# Reshaping a nanobody against an Hpt domain-containing protein

Target, an Hpt domain-containing protein from Roseibacillus ishigakijimensis: MTMDDLIDEDYLQSLGGREDEEIGLVLEDFLSGLPDSAHSLRQRLEAGERERVREEAHALKGSARMCGFAAIGNKAAELEEMAAGGQALPEGEQWSEDVVKLGEATQRALR

Starting nanobody, numbered sequentially rather than by an antibody scheme: EVQLVESGGGVVQPGGSLRLSCVASRIFDNGDATAWYRQTPGNQRDWLATIMSRDRKLYADSVKGRFTVSRDNAKNTVYLQMNSLRPEDTALYYCRDMADDYWGQGTLVTVSS

Predicted structure:
């Protein structure tokens, strides 16, 4: 997975660039909250709460894409599609760990 | 799939105010990340404002202090409050859902004497 897979730089530049103080605060706020979002989705997955999974994955997708975090956005989109389509849902613990690792990789790419 | 409908455009004098609405037509949650753009003829769409989860908001420098974005989740609606309007604010205004990259049809704002 390359830097371009993690972060959509052209999109962020269209907002004024990630060096902008307000943009940087939004990006860091998203990443700092990501483990909590992943934990919530893990709980929904373990409980089989399919519609809640769909709703929370959709919200994560939107927030990630607004930050230009393409890999996290695509990961959330895959989960949303599975939940909406009636497919078997992934294991909650593994899915959650994968998302947190994407967040860590994304944070490293921002440095 | 989400359909977005903008409304609230119209003709106002310089210094006036308008509130635009962006309503999501599907009965689930609204998009957590909704952005406003505008477009003048012959130009690309310009980003204006974004509202995200936890009511985090961003504004383009050209509209800071004059425009405010807000959300009413019970109505699946995002608003753009536009104050101190200027002739250069004349444009077609769009909302955009960032989750699925959908756009509305636009609502026209004309600021003129």

Nothing here is measured at the bench; every structure and every effect on binding is a model's prediction.

## Valine in place of Ala33

Binder Ala33, in CDR1, rests on target Gly62 and Met66. The mutant's predicted grip is much tighter than before, and it becomes the incumbent.

Valine keeps both partners, although binder Met52 loses target Ser63 and binder Met98 loses target Met66. Glycine leaves room on a helix surface, and valine's extra methyl groups probably fill it better.

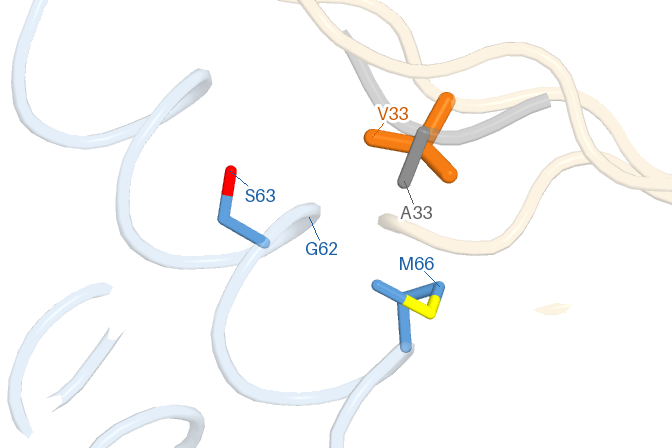
Valine in place of Ala33 beside target Gly62, Ser63 and Met66, with the old side chain gray, the new one orange and target residues blue. The close-ups each come from a single predicted structure, whose polar contacts are dashed; the text goes by what most predictions agree on, which may be fewer bonds.

## Phenylalanine in place of Met98

Binder Met98, in CDR3, lies against target Tyr11. This replacement weakens predicted affinity, so methionine stays.

The ring touches target Tyr11 and Met66, while binder Ala99 gains contact with target His58 and a backbone hydrogen bond to target Lys61. These added contacts do not explain the decline.

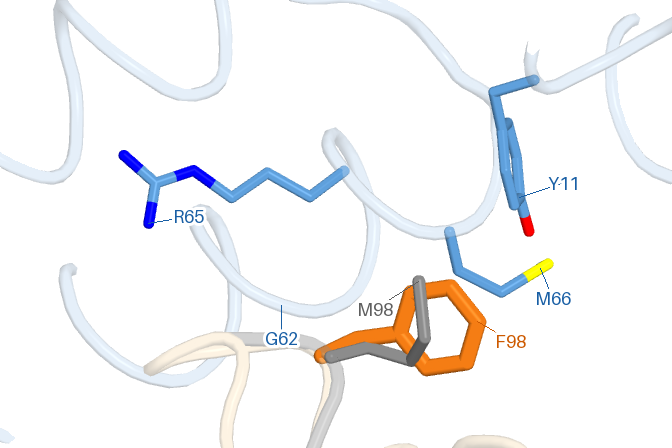
Phenylalanine in place of Met98, with target Tyr11, Arg65 and Met66.

## Leucine in place of Met52

Binder Met52, in CDR2, spans target Val26 and Met66. Leucine is expected to weaken binding greatly and is dropped.

It reaches only target Met66. Both side chains are hydrophobic, so the likely difficulty is shape: branched leucine may fit poorly where a flexible methionine settles.

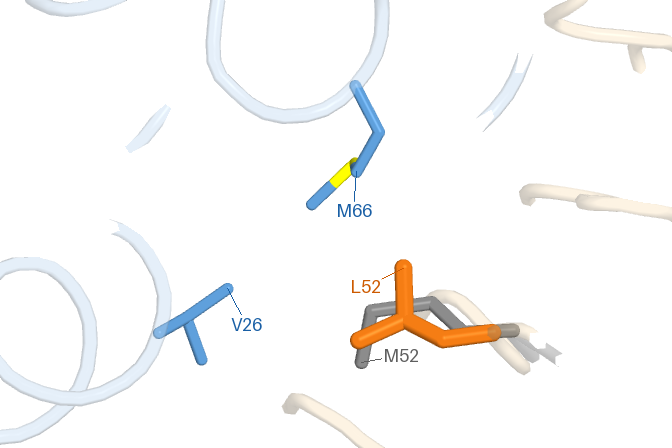
Leucine in place of Met52, with target Val26 and Met66.

## Serine in place of Gly31, Thr50 and Ala99, glycine in place of Leu58

Binder Gly31 grazes target Ala59, and binder Thr50 grazes target Met66. In the binder's CDR2, Leu58 covers target Glu22 and Val26; in CDR3, Ala99 makes a backbone hydrogen bond to target Arg65. The mutant looks like a far worse binder than the incumbent in the model and is discarded.

The serines all add contact, with Ser99 hydrogen bonding to target His58, but Gly58 holds nothing steadily. Losing leucine's packing may outweigh the gains, though no replacement is isolated.

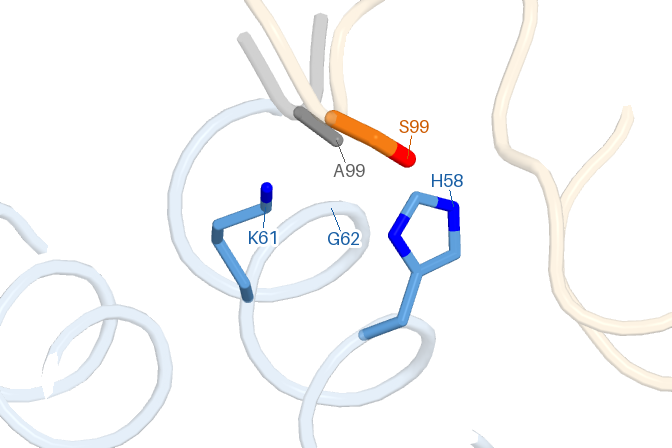
Serine in place of Ala99, with target His58, Lys61 and Gly62.

## Lysine in place of Arg56, tryptophan in place of Leu58, leucine in place of Ala99, glutamine in place of Asp100

Binder Arg56, in CDR2, shares target Val26 with binder Leu58 and forms a salt bridge with target Asp29. Binder Ala99 bonds to target Arg65, and binder Asp100 pairs with target Lys61. The modelled grip is far looser, so the incumbent stands.

No reliable bound arrangement emerges. Crowding by the larger side chains and loss of the aspartate's charge are both plausible causes.

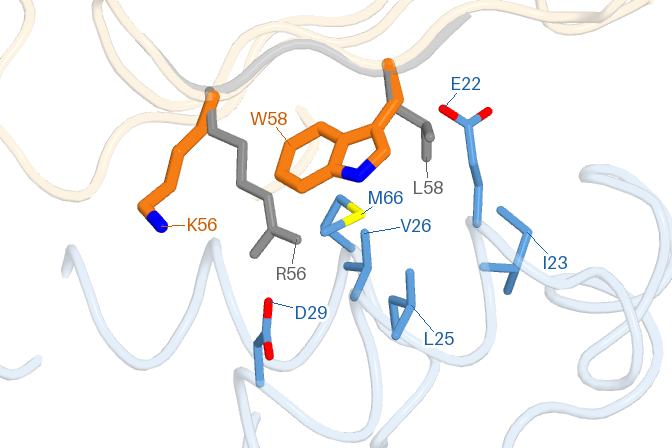
Tryptophan in place of Leu58 and lysine in place of Arg56, overlaid on the earlier pose near target Glu22, Val26 and Asp29.

## Alanine in place of Val33, leucine in place of Arg56, serine in place of Met98, glycine in place of Ala99

Binder Val33 touches target Gly62 and Met66, while the binder's Arg56, Met98 and Ala99 engage target Val26 and Asp29, Tyr11, and Arg65, respectively. Together the replacements sharply reduce predicted affinity, and none is kept.

The model cannot place this mutant with confidence. It undoes the favorable valine and shrinks two CDR3 residues, probably leaving too little nonpolar surface there.

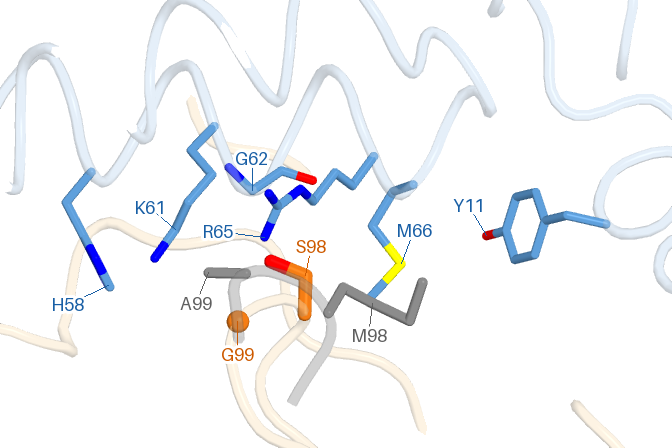
Serine in place of Met98 and glycine in place of Ala99, with target Tyr11, Arg65 and Met66.

## Proline in place of Val33, phenylalanine in place of Met98

Binder Val33 sits on target Gly62 and Met66, and binder Met98 on target Tyr11. The pair is expected to improve binding, making this mutant the incumbent.

Proline keeps valine's partners, Phe98 adds target Met66, and binder Asp32 now meets target His58. Binder Ala99 again gains target His58 and Lys61. Since phenylalanine alone is unfavorable, proline makes the difference in this setting, perhaps by stiffening CDR1 while preserving compact nonpolar packing.

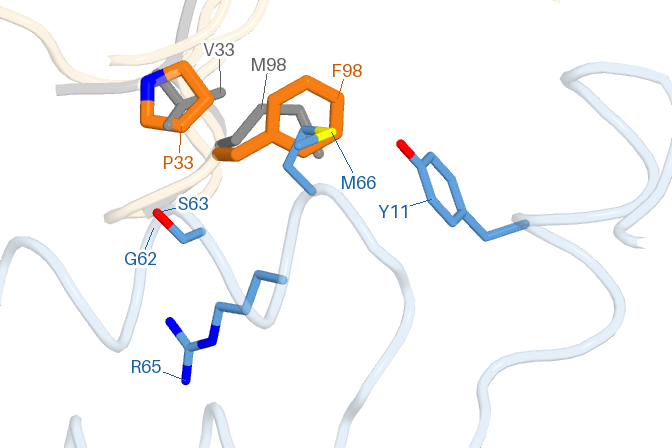
Proline in place of Val33 and phenylalanine in place of Met98, with target Tyr11, Gly62 and Met66.

## Serine in place of Asn30

Binder Asn30, in CDR1, has no lasting contact with the target. The mutant looks neither better nor worse than the incumbent in the model, and asparagine stays.

Serine is equally unengaged, which probably explains the indifference.

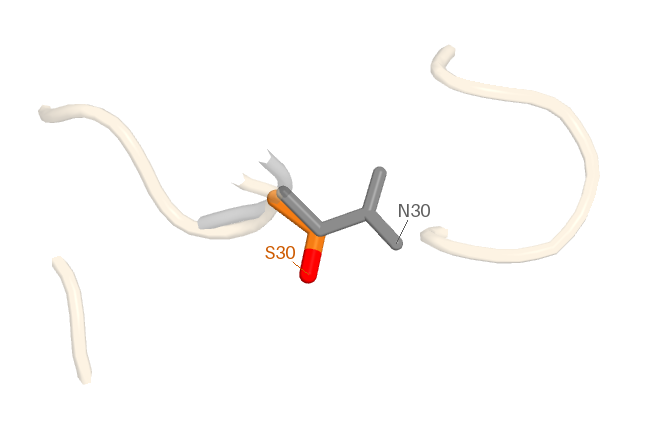
Serine in place of Asn30, with no target residue near enough to draw.

## Leucine in place of Gly31 and Arg56, alanine in place of Met52, valine in place of Phe98

Binder Gly31 now lacks a steady partner. Binder Met52 touches target Val26 and Met66, binder Arg56 target Val26 and Asp29, and binder Phe98 target Tyr11 and Met66. The predicted grip is tighter, and all four replacements pass into the new incumbent.

Leu31 remains unengaged. Ala52 touches only target Met66, while Leu56 gives up the salt bridge and spans target Val26 and Met66. Val98 trades target Tyr11 for Arg65, and binder Ala99 loses target His58 and Lys61. A smaller residue 52 may let Leu56 take over methionine's bridging role, but credit belongs to the set.

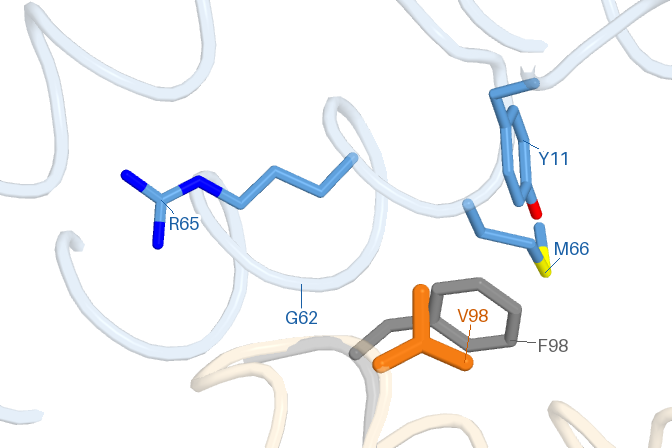
Valine in place of Phe98, with target Tyr11, Arg65 and Met66.

## Methionine in place of Thr50, tyrosine in place of Asp100

Binder Thr50, in CDR2, leans on target Met66. Binder Asp100 pairs with target Lys61, despite lying near the like-charged target Glu80. Predicted affinity falls steeply, and both replacements are dropped.

The complex has no dependable pose. Methionine may overcrowd target Met66, and tyrosine cannot supply a salt bridge.

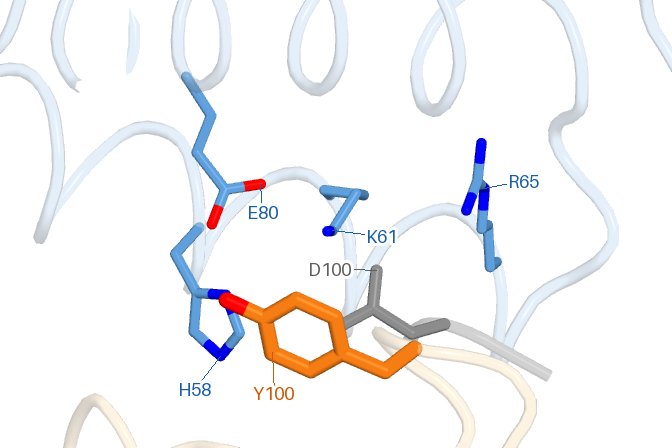
Tyrosine in place of Asp100, with target Lys61, Arg65 and Glu80.

## Glycine in place of Asn30 and Ala99, serine in place of Asp32 and Val98

Binder Asn30 is free, whereas binder Asp32 touches and hydrogen bonds to target His58. Binder Val98 lies on target Arg65 and Met66, and binder Ala99 bonds to that arginine. These replacements are expected to weaken binding considerably, so the incumbent remains.

Ser32 only brushes the target, Ser98 shifts to target Gly62, and binder Asp100 loses its salt bridge. New contacts, including a backbone bond from Gly99 to target Lys61, apparently cannot make up for the lost packing and charge pairing.

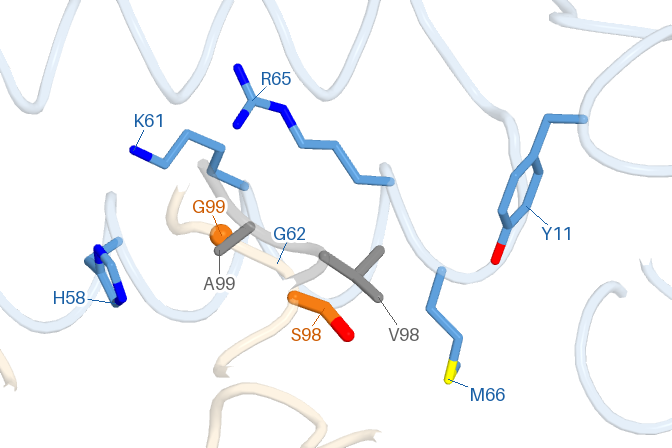
Glycine in place of Ala99 and serine in place of Val98, with target Lys61, Gly62, Arg65 and Met66.

## Lysine in place of Asp29, glycine in place of Asp32, methionine in place of Pro33, proline in place of Leu58

Binder Asp29, in CDR1, has no steady partner. The binder's Asp32, Pro33 and Leu58 meet target His58, Gly62 and Met66, and Glu22 and Val26, respectively. The modelled mutant looks much worse than the incumbent and is set aside.

Its placement is uncertain. Removing proline may loosen CDR1, while introducing one at 58 may distort CDR2.

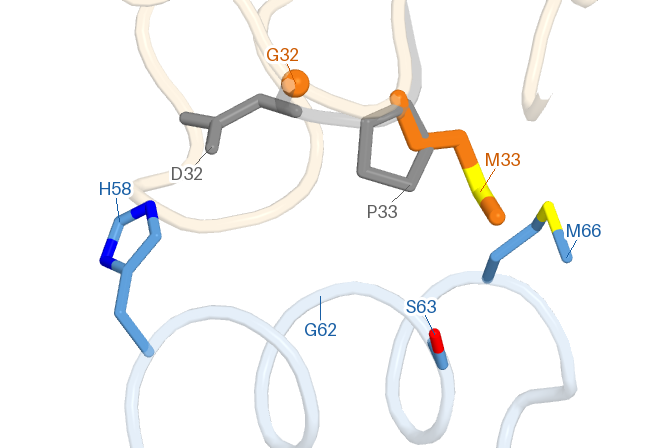
Methionine in place of Pro33 and glycine in place of Asp32, overlaid on the earlier pose near target His58, Gly62 and Met66.

## Asparagine in place of Pro33

Binder Pro33 nestles against target Gly62 and Met66. The mutant's computed grip is far looser, so proline stays.

Asparagine keeps both contacts and even hydrogen bonds to the backbone of target Gly62. However, binder Asp32 loses target His58, and binder Thr50 loses target Met66. One bond probably cannot repay burying a polar amide and relaxing the loop.

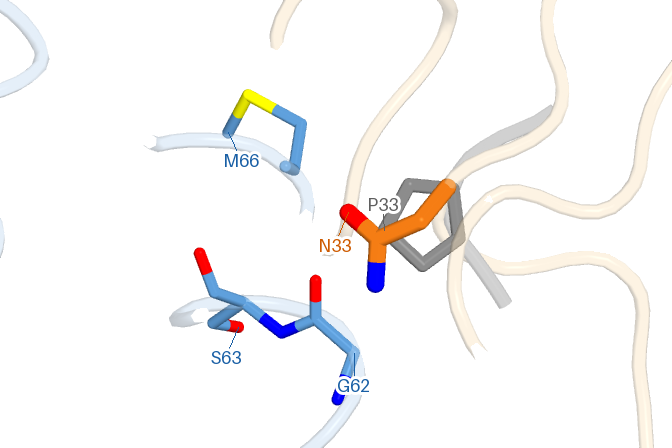
Asparagine in place of Pro33, with target Gly62, Ser63 and Met66.

## Valine in place of Thr50 and Leu56, aspartate in place of Ala99, glutamine in place of Asp100

Binder Thr50 and Leu56 share target Met66, the leucine also reaching target Val26. Binder Ala99 and Asp100 hold target Arg65 and Lys61. The combination greatly weakens predicted affinity and is not retained.

No trustworthy pose results. Moving the negative charge one residue along may break its pairing, and Val56 may be too short to bridge its partners.

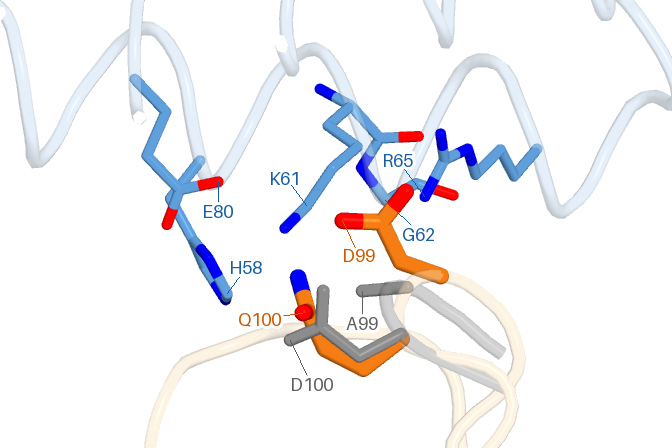
Aspartate in place of Ala99 and glutamine in place of Asp100, overlaid on the earlier pose near target Lys61, Arg65 and Glu80.

## Glycine in place of Asn30, arginine in place of Pro33, valine in place of Leu58, asparagine in place of Asp100

Binder Asn30 is unengaged. Binder Pro33 covers target Gly62 and Met66, binder Leu58 covers target Glu22 and Val26, and binder Asp100 pairs with target Lys61. Binding is expected to be much weaker, and the incumbent is kept.

The model finds no convincing arrangement. A long, charged arginine seems ill suited to proline's snug site, though the other replacements may contribute.

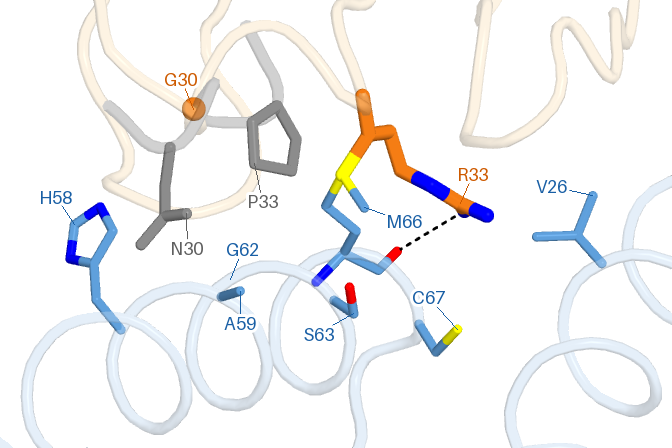
Arginine in place of Pro33 and glycine in place of Asn30, with target His58, Gly62 and Met66.

## Glutamine in place of Arg96

Binder Arg96, in CDR3, just skims target Tyr11. The mutant looks about equal to the incumbent in predicted binding, so arginine stays.

Glutamine has no steady partner. Binder Asp32 loses target His58, while binder Asp29 gains a salt bridge with target Arg54. These changes may cancel, or both may matter little.

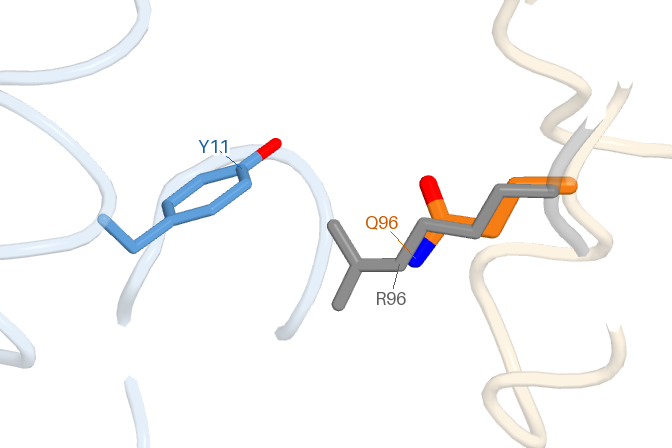
Glutamine in place of Arg96, with target Tyr11.

## Histidine in place of Asn30

Binder Asn30 makes no persistent contact with the target. The predicted grip is essentially no tighter or looser, and the incumbent stands.

Histidine, like serine, finds no partner, suggesting that this position lies outside the working interface.

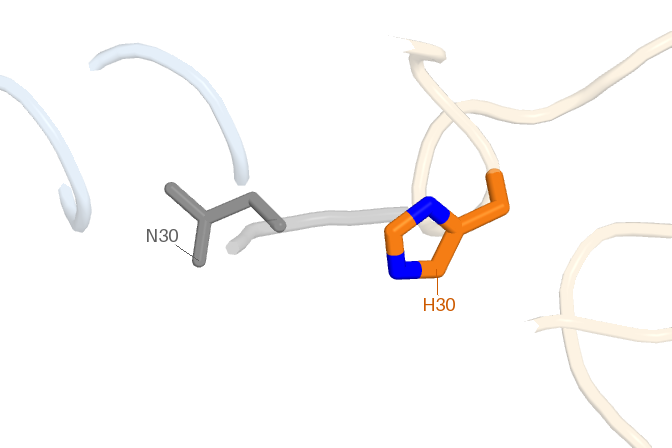
Histidine in place of Asn30, with the old binder overlaid on the new pose and no target residue within drawing range.

## Lysine in place of Leu58, glutamate in place of Ala99

Binder Leu58 rests on target Glu22 and Val26, and binder Ala99 bonds through the backbone to target Arg65. The pair severely weakens predicted affinity and is discarded.

Although each new charge could complement a nearby target residue, no reliable pose forms. These sites may value close fit above charge.

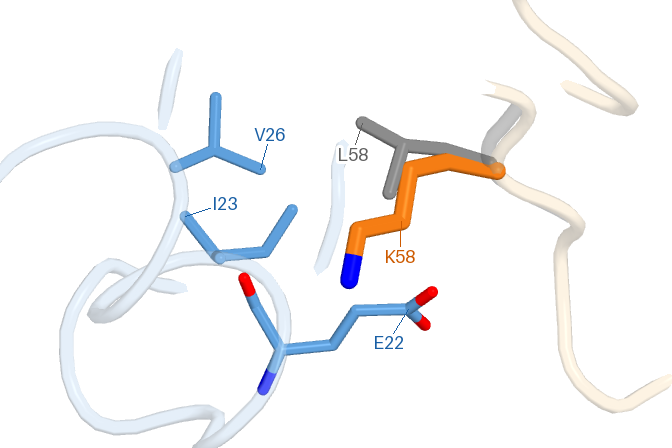
Lysine in place of Leu58, overlaid on the earlier pose near target Glu22, Ile23 and Val26.

## Isoleucine in place of Leu56, glycine in place of Asp100

Binder Leu56 bridges target Val26 and Met66, and binder Asp100 pairs with target Lys61. These replacements are expected to weaken binding greatly, so neither is kept.

Isoleucine scarcely reaches leucine's partners, and glycine merely grazes target Arg65. Binder Asp32 loses target His58, and binder Leu58 loses target Glu22. New salt bridges, from binder Asp29 to target Arg54 and binder Arg54 to target Asp29, apparently do not offset the poorer packing and lost lysine pairing.

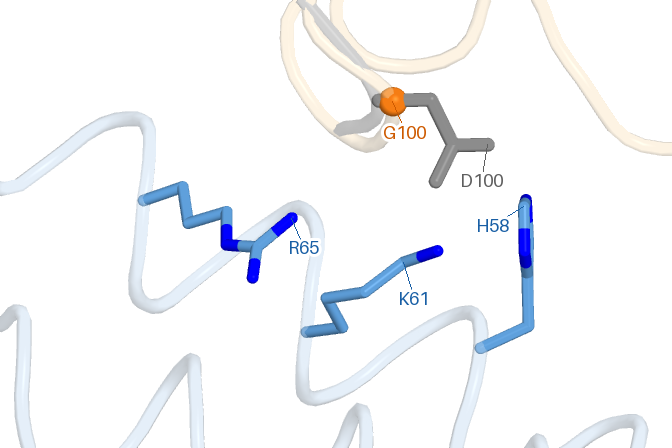
Glycine in place of Asp100, with target His58, Lys61 and Arg65.

## The resulting design

The best design overall carries Leu31, Pro33, Ala52, Leu56 and Val98. It is predicted to bind far better than the starting nanobody, with a confidently modelled interface.

Final sequence: EVQLVESGGGVVQPGGSLRLSCVASRIFDNLDPTAWYRQTPGNQRDWLATIASRDLKLYADSVKGRFTVSRDNAKNTVYLQMNSLRPEDTALYYCRDVADDYWGQGTLVTVSS

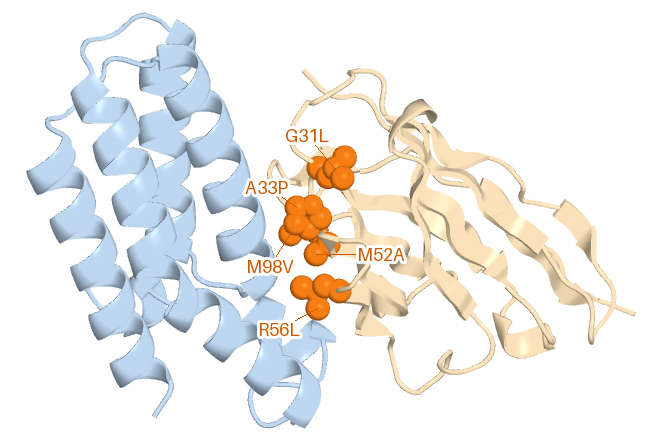
The final complex, with the target pale blue, the binder pale orange and side chains that differ from the start as orange spheres.

## What this target wants

The predictions favor compact, largely nonpolar packing around target Met66, supplied by binder Pro33, Thr50, Ala52, Leu56 and Val98. The clearest evidence concerns binder position 33, over target Gly62: valine outperforms alanine, proline outperforms valine alongside Phe98, and asparagine does badly. Leucines at binder positions 56 and 58 cover target Val26, although Leu56 is favored only as part of a set.

Around this core, the predictions favor keeping binder Ala99 at target Arg65 and binder Asp100 at target Lys61. Every mutant replacing Leu58, Ala99 or Asp100 fares far worse, though each carries other replacements too. Binder Asp32 meets target His58, a contact that can be lost without evident cost. The framework's Trp47 and Lys64 meet target Leu15 and Glu22 but are untested, while binder positions 30 and 96 tolerate the single replacements tried.

The predictions argue against polar or bulky side chains in the core, against assuming that similar hydrophobic residues are interchangeable, and against giving up close packing for an extra hydrogen bond or salt bridge.